# Fitting a nanobody to a LysR-type helix-turn-helix domain

A protein surface that mixes charged side chains, hydrophobic patches and exposed backbone poses a chemical problem: a binder must cover the nonpolar parts while replacing the hydrogen bonds that the polar parts made with water. Here that surface belonged to an HTH LysR-type domain-containing protein from Gammaproteobacteria, and the binder was a 126-residue nanobody. Nothing was assayed, and all structures and effects on binding were computed.

Target sequence: MNKLRHMSLFAHIVESGSITAAAQSLDLSKSVVSQHLKSLEQDLGVTLLKRTTRRQSLTFAGKAFYEQCKVLNQTAQHAWHEAQ

Starting nanobody: QVQLVESGGGLVQPGGSLRLSCAASGSISSLTRMGWYRQAPGKQRELVAHIGSGGITNYADSVKGRFTISRDNAKNTVYLQMNSLKPEDTAVYYCNERELLVEDDDPDPDGGALSWGQGTQVTVSS

The predicted pose of the binder on its target:
Amino acid sequence: MNKLRHMSLFAHIVESGSITAAAQSLDLSKSVVSQHLKSLEQDLGVTLLKRTTRRQSLTFAGKAFYEQCKVLNQTAQHAWHEAQ
Amino acid sequence: QVQLVESGGGLVQPGGSLRLSCAASGSISSLTRMGWYRQAPGKQRELVAHIGSGGITNYADSVKGRFTISRDNAKNTVYLQMNSLKPEDTAVYYCNERELLVEDDDPDPDGGALSWGQGTQVTVSS
């Protein structure tokens, strides 16, 4: 699986605020979005989101990783804009 | 914690436009999400739109295609451009800052909120 695709998706999930919102925004099913997140954590070997009651919060590793994933997305968006 | 002040509300005719601003007293954390919520008389406060520090946006179905949320990090300001306004859009509009939390379903409007603005009234009437 493409690591860059997983990183981009992670930033999108976190900023969208829910699995449902991310799925709608990306035109994907909730199960596909959840599987991508699970695969990412498996590939990294760390937990990025920790469930509390009915929501998930970023772990320490999750916060650090999110900041890098955000930069990845912004860099890609900027590159496409500049090429046009 | 930053303080948030909304402005730009007012009375407008159906089909009109308004631009709301939410000015923060200081730098907005990159680990938070900024949002616009609204509350009509006798109704629950509901999400209108939110935007992450990376610029990813989300909208309520009732406003998609008519409203646009944006942010200017240099000015510590979040905007809501509201076009094609309808009487149903009449409400007090609130800006907030909230933690980056991931829900299974829709974002909890009151969960994770760090600060709220005082609100600005938008009235859409002929």

Residues are numbered sequentially along each chain, not by an antibody scheme. Initially, the nanobody's CDR1 lay against target K63, Y66 and E67, and CDR2 against target H12, E15, S16, Y66 and K70. CDR3 ran between the target segments I13 to T20 and L49 to L58. Each mutant carried replacements in the nanobody and was compared with the best design so far, called the reference.

## S53K

After S53K, the nanobody was predicted to hold the target far more loosely than the reference did. Binder S53, in CDR2, had hydrogen-bonded to target Y66 and K70, whereas the mutant had no reliable docking position. Lysine probably fitted poorly because it exchanged a compact hydroxyl for a long, positively charged chain beside another lysine.

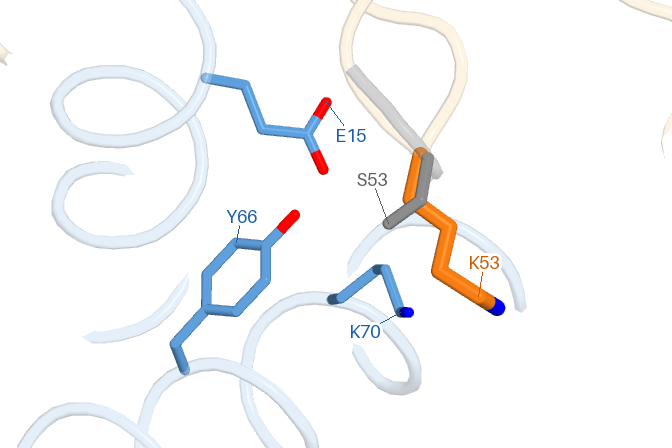
S53K laid onto the earlier pose near target E15, Y66 and K70, with the old side chain gray, the new one orange and target residues blue. Only one of the repeated predictions is pictured each time, with dashes for its possible hydrogen bonds; the text counts only contacts that most of the models share.

## S30A + V102P

Taken together, S30A + V102P appeared in the model to disfavor binding strongly, and the complex could not be placed with confidence. In CDR1, alanine removed the hydroxyl that had bonded to target E67. In CDR3, V102 had packed against target I13, V14, S18, I19 and L49 and paired its backbone with target Q56. Proline lacks an amide hydrogen and may have spoiled that pairing, although either replacement could have been responsible.

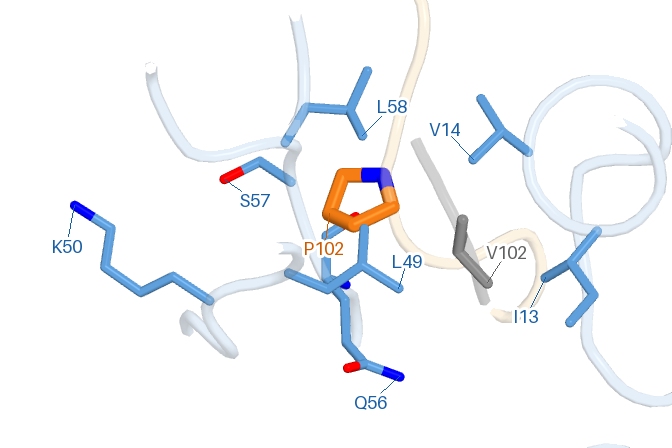
V102P laid onto the earlier pose among target I13, V14, L49 and Q56.

## L100I + L101K

With L100I + L101K, predicted binding deteriorated. Binder L100 had reached target V14, L58 and Y66, but isoleucine, which branches nearer the backbone, reached only V14. Its CDR3 neighbor K101 still lay against target R55, but lost leucine's contact with target S57 and brought like charges together. Poorer packing and repulsion were both plausible causes.

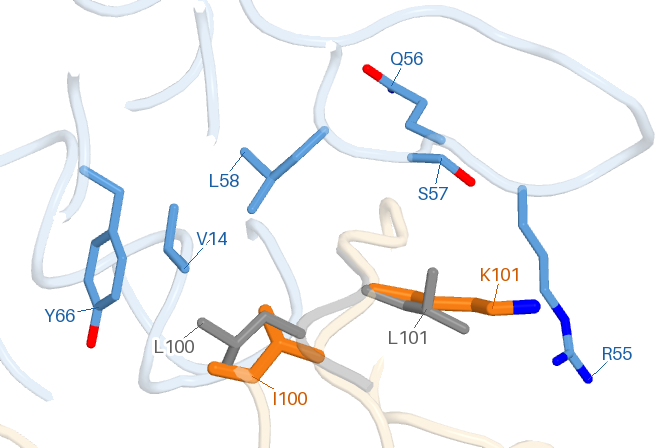
L100I + L101K near target V14, R55, S57, L58 and Y66.

## G52R + I56Y

The computed affinity of G52R + I56Y came out far behind the reference, with no dependable pose. In CDR2, G52 had grazed target E15, while I56 had packed on target H12 and E15 and bonded to E15 through its backbone. Arginine might have paired with the glutamate, but both replacements added bulk, and crowding was a likely explanation.

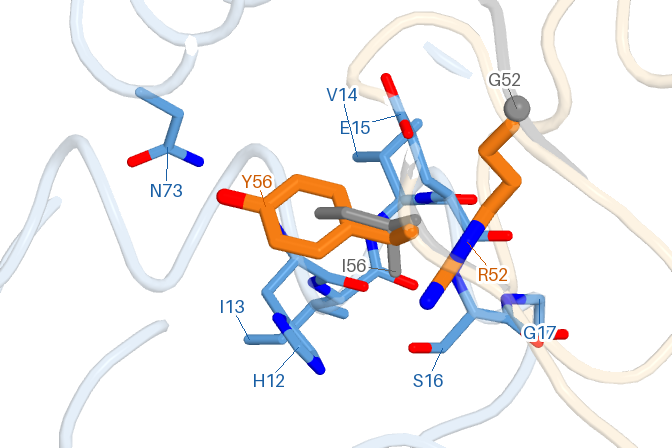
G52R + I56Y laid onto the earlier pose near target H12, V14, E15 and S16.

## V102I

Incorporating V102I boosted predicted affinity. Isoleucine kept the backbone pairing with target Q56 and the packing on target V14, S18, I19 and L49, though not I13. Nearby, binder D104 switched its salt bridge from target R51 to R54. The additional carbon may have filled the hydrophobic patch better, but the contacts alone did not establish this. The mutant became the reference.

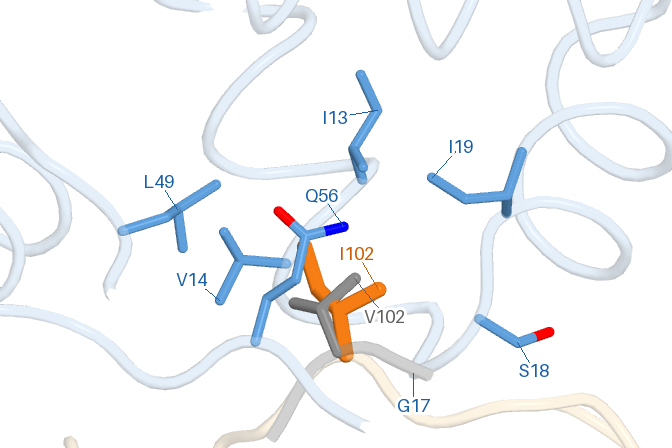
V102I among target I13, V14, S18, I19, L49 and Q56.

## G52A + G111S

After G52A + G111S, the modelled grip on the target was about as tight as the reference's. Both glycines had made only glancing contact. Now A52 packed on target E15, and S111 in CDR3 hydrogen-bonded to target R55. Meanwhile, binder D104 gained backbone bonds to target T20 but lost its salt bridge to target R54, so gains and losses may have cancelled. Neither replacement was carried forward.

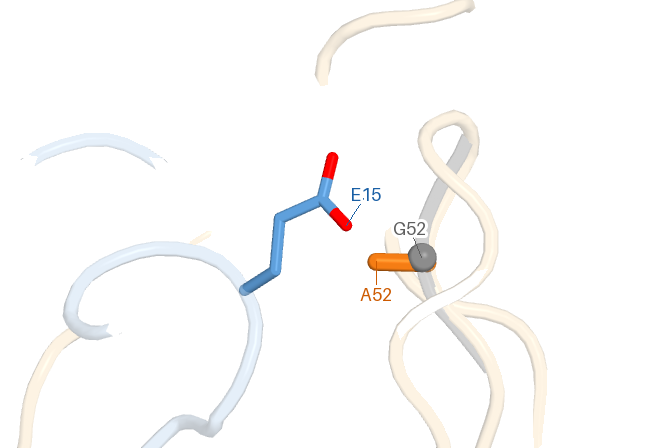
G52A beside target E15.

## S30A + G52R

As a pair, S30A + G52R appeared highly unfavorable to predicted binding, and no convincing complex emerged. Binder position 30 again lost the hydroxyl that had bonded to target E67, and position 52 again placed a long side chain where glycine had skimmed target E15. Each replacement had now appeared in two poor mutants, but never alone, so their effects remained entangled.

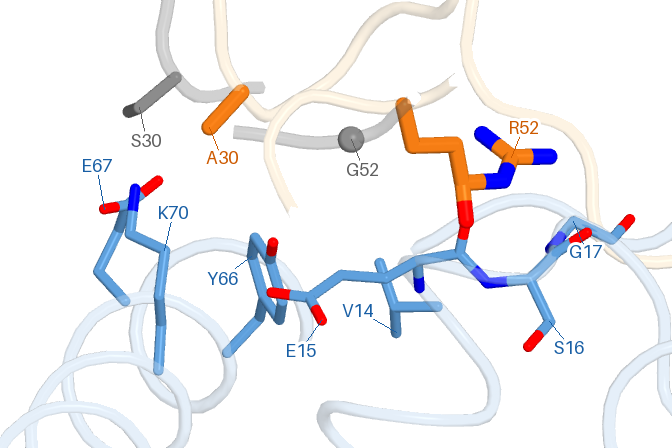
S30A + G52R near target E15, S16, Y66 and E67.

## N58Y + E103T

For N58Y + E103T, computed binding improved on the reference. Binder N58, in CDR2, had only brushed target S16 and A21, whereas the broad tyrosine ring packed on A21. In CDR3, T103 kept glutamate's backbone bond to target G17 and added one to target I19. Binder D104 shifted from target R54 to backbone bonds with target I19 and T20. Threonine favors extended backbones and may have helped this pairing, though the gain could equally have come from tyrosine. Both replacements entered the reference.

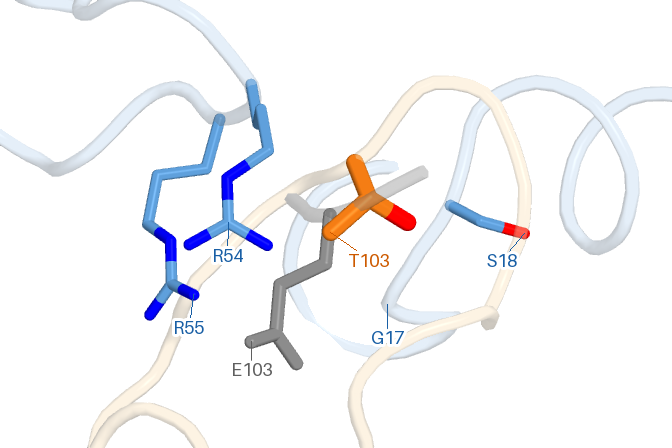
E103T near target G17, S18, R54 and R55.

## G54H + I56L

The predicted affinity of G54H + I56L fell far behind. Binder G54 and I56 had both bonded to target E15 through their backbones, and those bonds vanished, as did one from binder G55. Histidine instead engaged target K70 and Q74, while leucine packed on E15 but no longer on target H12. The new contacts apparently could not compensate for loosening the CDR2 turn from the glutamate.

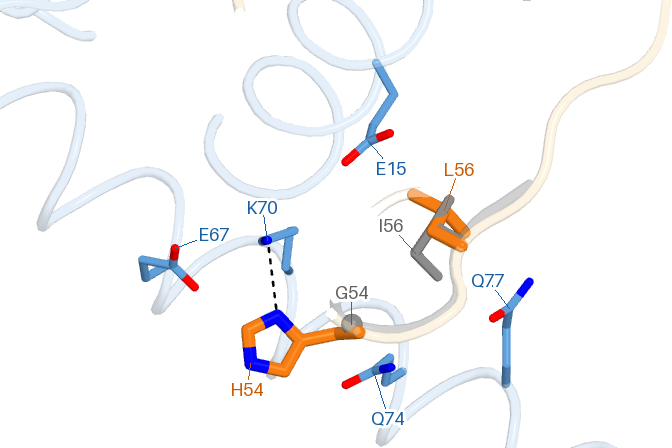
G54H + I56L near target E15, K70 and Q74, with the old binder laid onto the new pose.

## S30N + G52F

Incorporating S30N + G52F sharply reduced predicted affinity and left the binding position uncertain. Asparagine could in principle have replaced serine's hydrogen bond to target E67, though with a different reach. Phenylalanine put a rigid ring where glycine had lain close to target E15. Its bulk was a reasonable suspect, as arginine's had been, but the paired replacement prevented a firm assignment.

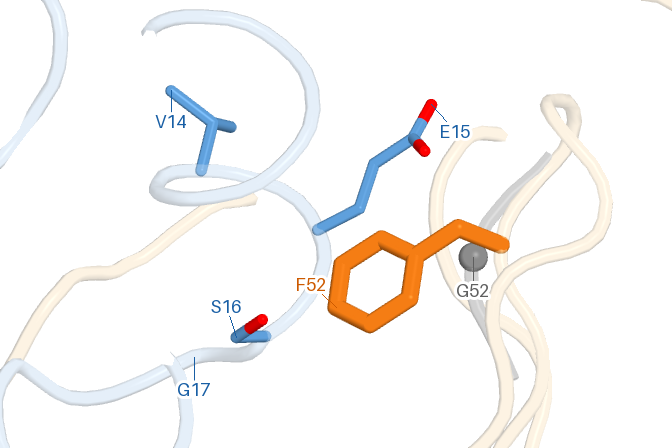
G52F near target V14, E15, S16 and G17.

## H50S

After H50S, the nanobody was expected to hold on more loosely than the reference. Binder H50, in CDR2, had hydrogen-bonded to the backbone of target S16. Serine, although polar, made no persistent contact and was presumably too short. The bonds from binder R33 to the target V14 backbone and from binder S53 to target Y66 also disappeared, suggesting that histidine helped position the surrounding loops.

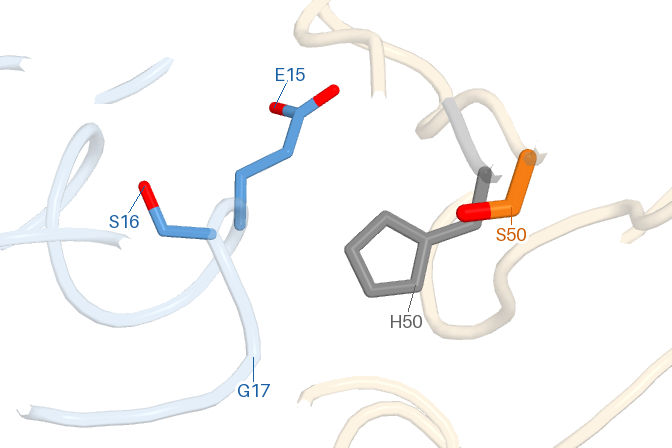
H50S near target E15, S16 and G17.

## G52A + L101M

Taken together, G52A + L101M appeared to favor binding in the model. Binder A52 again packed on target E15, where glycine had hardly made contact. M101 kept leucine's packing on target R55 but not S57, and binder R33 and G55 lost hydrogen bonds to E15. These contacts did not readily explain the gain. Flexible, uncharged methionine may have suited the arginine's hydrocarbon stem, but G52A had last been tried with a different partner and reference, so neither replacement could be credited alone. Both were carried forward.

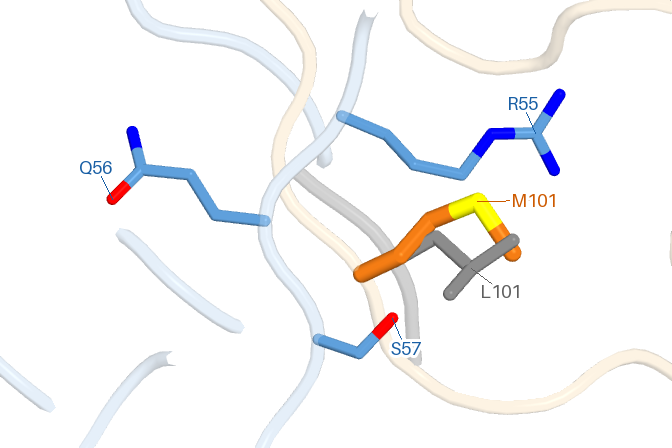
L101M near target R55, Q56 and S57.

## S53L + D104K

With S53L + D104K, predicted binding deteriorated severely. Leucine could not make serine's hydrogen bonds to target Y66 and K70, and merely grazed target K70 and Q74. Binder G54 also lost its bond to target E15. In CDR3, K104 kept the backbone bonds to target T20 but lost the one to target I19. Reversing the charge near the target's arginines may have compounded the missing hydroxyl.

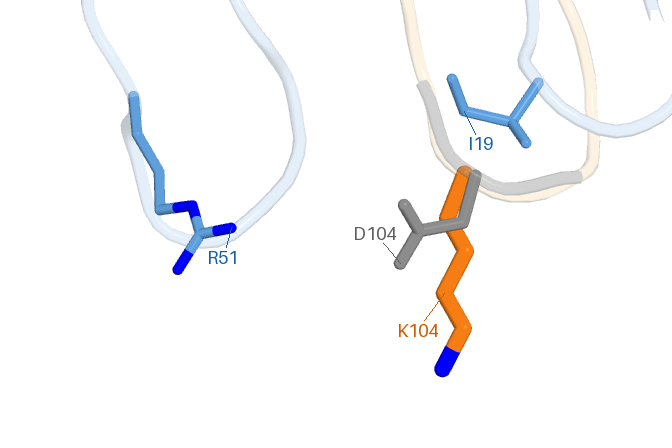
D104K near target I19 and R51.

## I56S

The modelled affinity of I56S came out behind the reference. Serine formed new hydrogen bonds to target H12 and E15, but gave up isoleucine's packing on H12. Elsewhere, binder R33, S53 and L100 lost contacts with target V14, Y66 and L58, respectively. Isoleucine's shape probably seated CDR2 better than the added polar bonds did, as they had to compete with water.

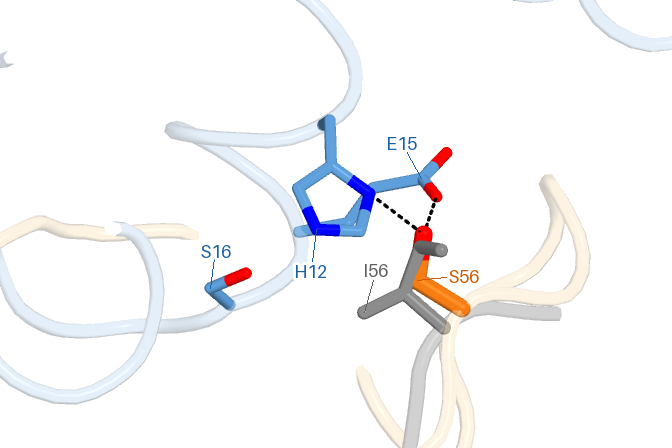
I56S near target H12, E15 and S16.

## S53G + Y58T

Incorporating S53G + Y58T reduced computed affinity. Glycine gave up the hydrogen bonds from binder position 53 to target Y66 and K70, and threonine lost tyrosine's packing on target A21. Binder H50 also let go of target S16. A new bond from binder S30 to target K70 apparently did not make up for trimming both side chains.

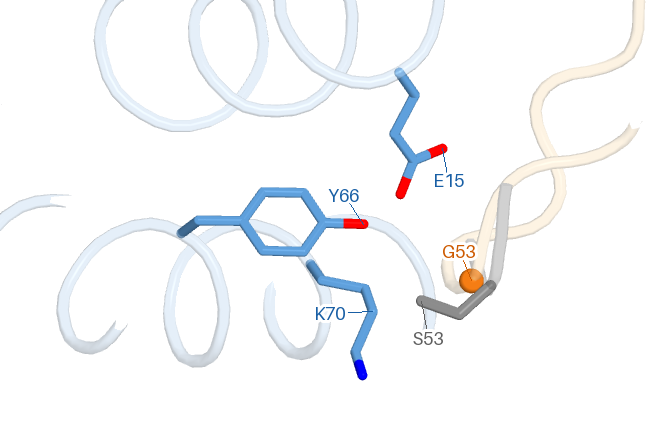
S53G near target E15, Y66 and K70.

## I102V + T103D

After I102V + T103D, the predicted hold was looser than the reference's. In that reference, binder I102 touched target I13 and L49, and valine lost both contacts. D103 kept the backbone bonds to target G17 and I19 and added a salt bridge to target R55, while binder D104 lost its bond to I19. The earlier advantage of V102I suggested that reduced packing contributed, and the added charge pair did not rescue the mutant.

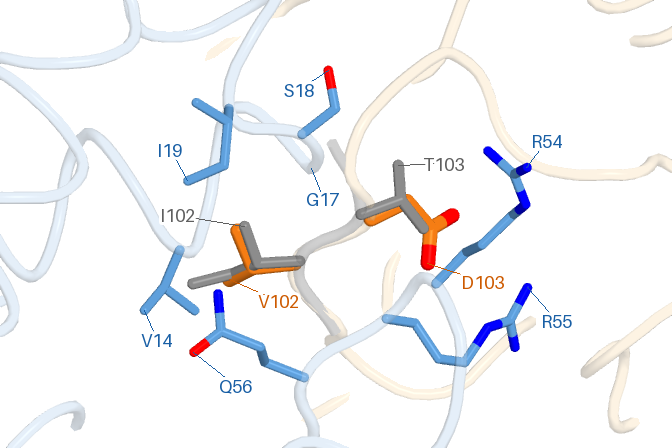
I102V + T103D near target V14, G17, I19, R55 and Q56.

## The resulting design

The best design combined G52A + N58Y + L101M + V102I + E103T. It was predicted to bind far better than the starting nanobody, with a confidently modelled interface.

Final nanobody: QVQLVESGGGLVQPGGSLRLSCAASGSISSLTRMGWYRQAPGKQRELVAHIASGGITYYADSVKGRFTISRDNAKNTVYLQMNSLKPEDTAVYYCNERELMITDDDPDPDGGALSWGQGTQVTVSS

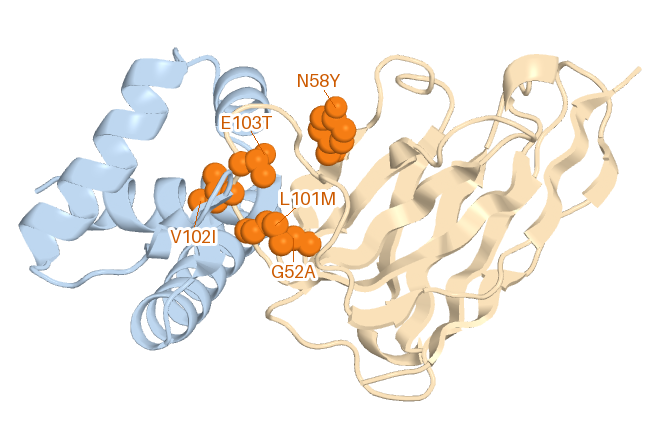
The final complex, with the target pale blue, the binder pale orange and side chains that differ from the start as orange spheres.

## What the target asks of a binder

In CDR3, the predictions favored hydrophobic packing alongside backbone pairing. Binder I102 covered the patch formed by target I13, V14, I19 and L49, and L100 spanned target V14, L58 and Y66. The backbone of binder residues 102 to 104 bonded to target Q56, G17, I19 and T20. The favored design also had uncharged M101 against target R55, threonine at 103, and acidic D105 paired with target K30.

In CDR2, the predictions favored a close fit around target E15, with a small residue at binder position 52, glycine at 54 and isoleucine at 56. H50 reached the target S16 backbone, S53 offered a hydroxyl to target Y66 and K70, and Y58 covered target A21. In CDR1, S30 bonded to target E67, L31 packed on the same helix, and R33 bonded to the target V14 backbone.

Taken singly, lysine at binder position 53 and serine at 50 or 56 were predicted to weaken binding. Paired replacements also cautioned, less decisively, against bulk at 52 or 54, proline at 102, lysine at 101 or 104, and loss of serine at 30 or 53. Overall, the predictions favored modest gains in packing that preserved the backbone pairing, while an extra hydrogen bond or salt bridge offered no assurance of improvement.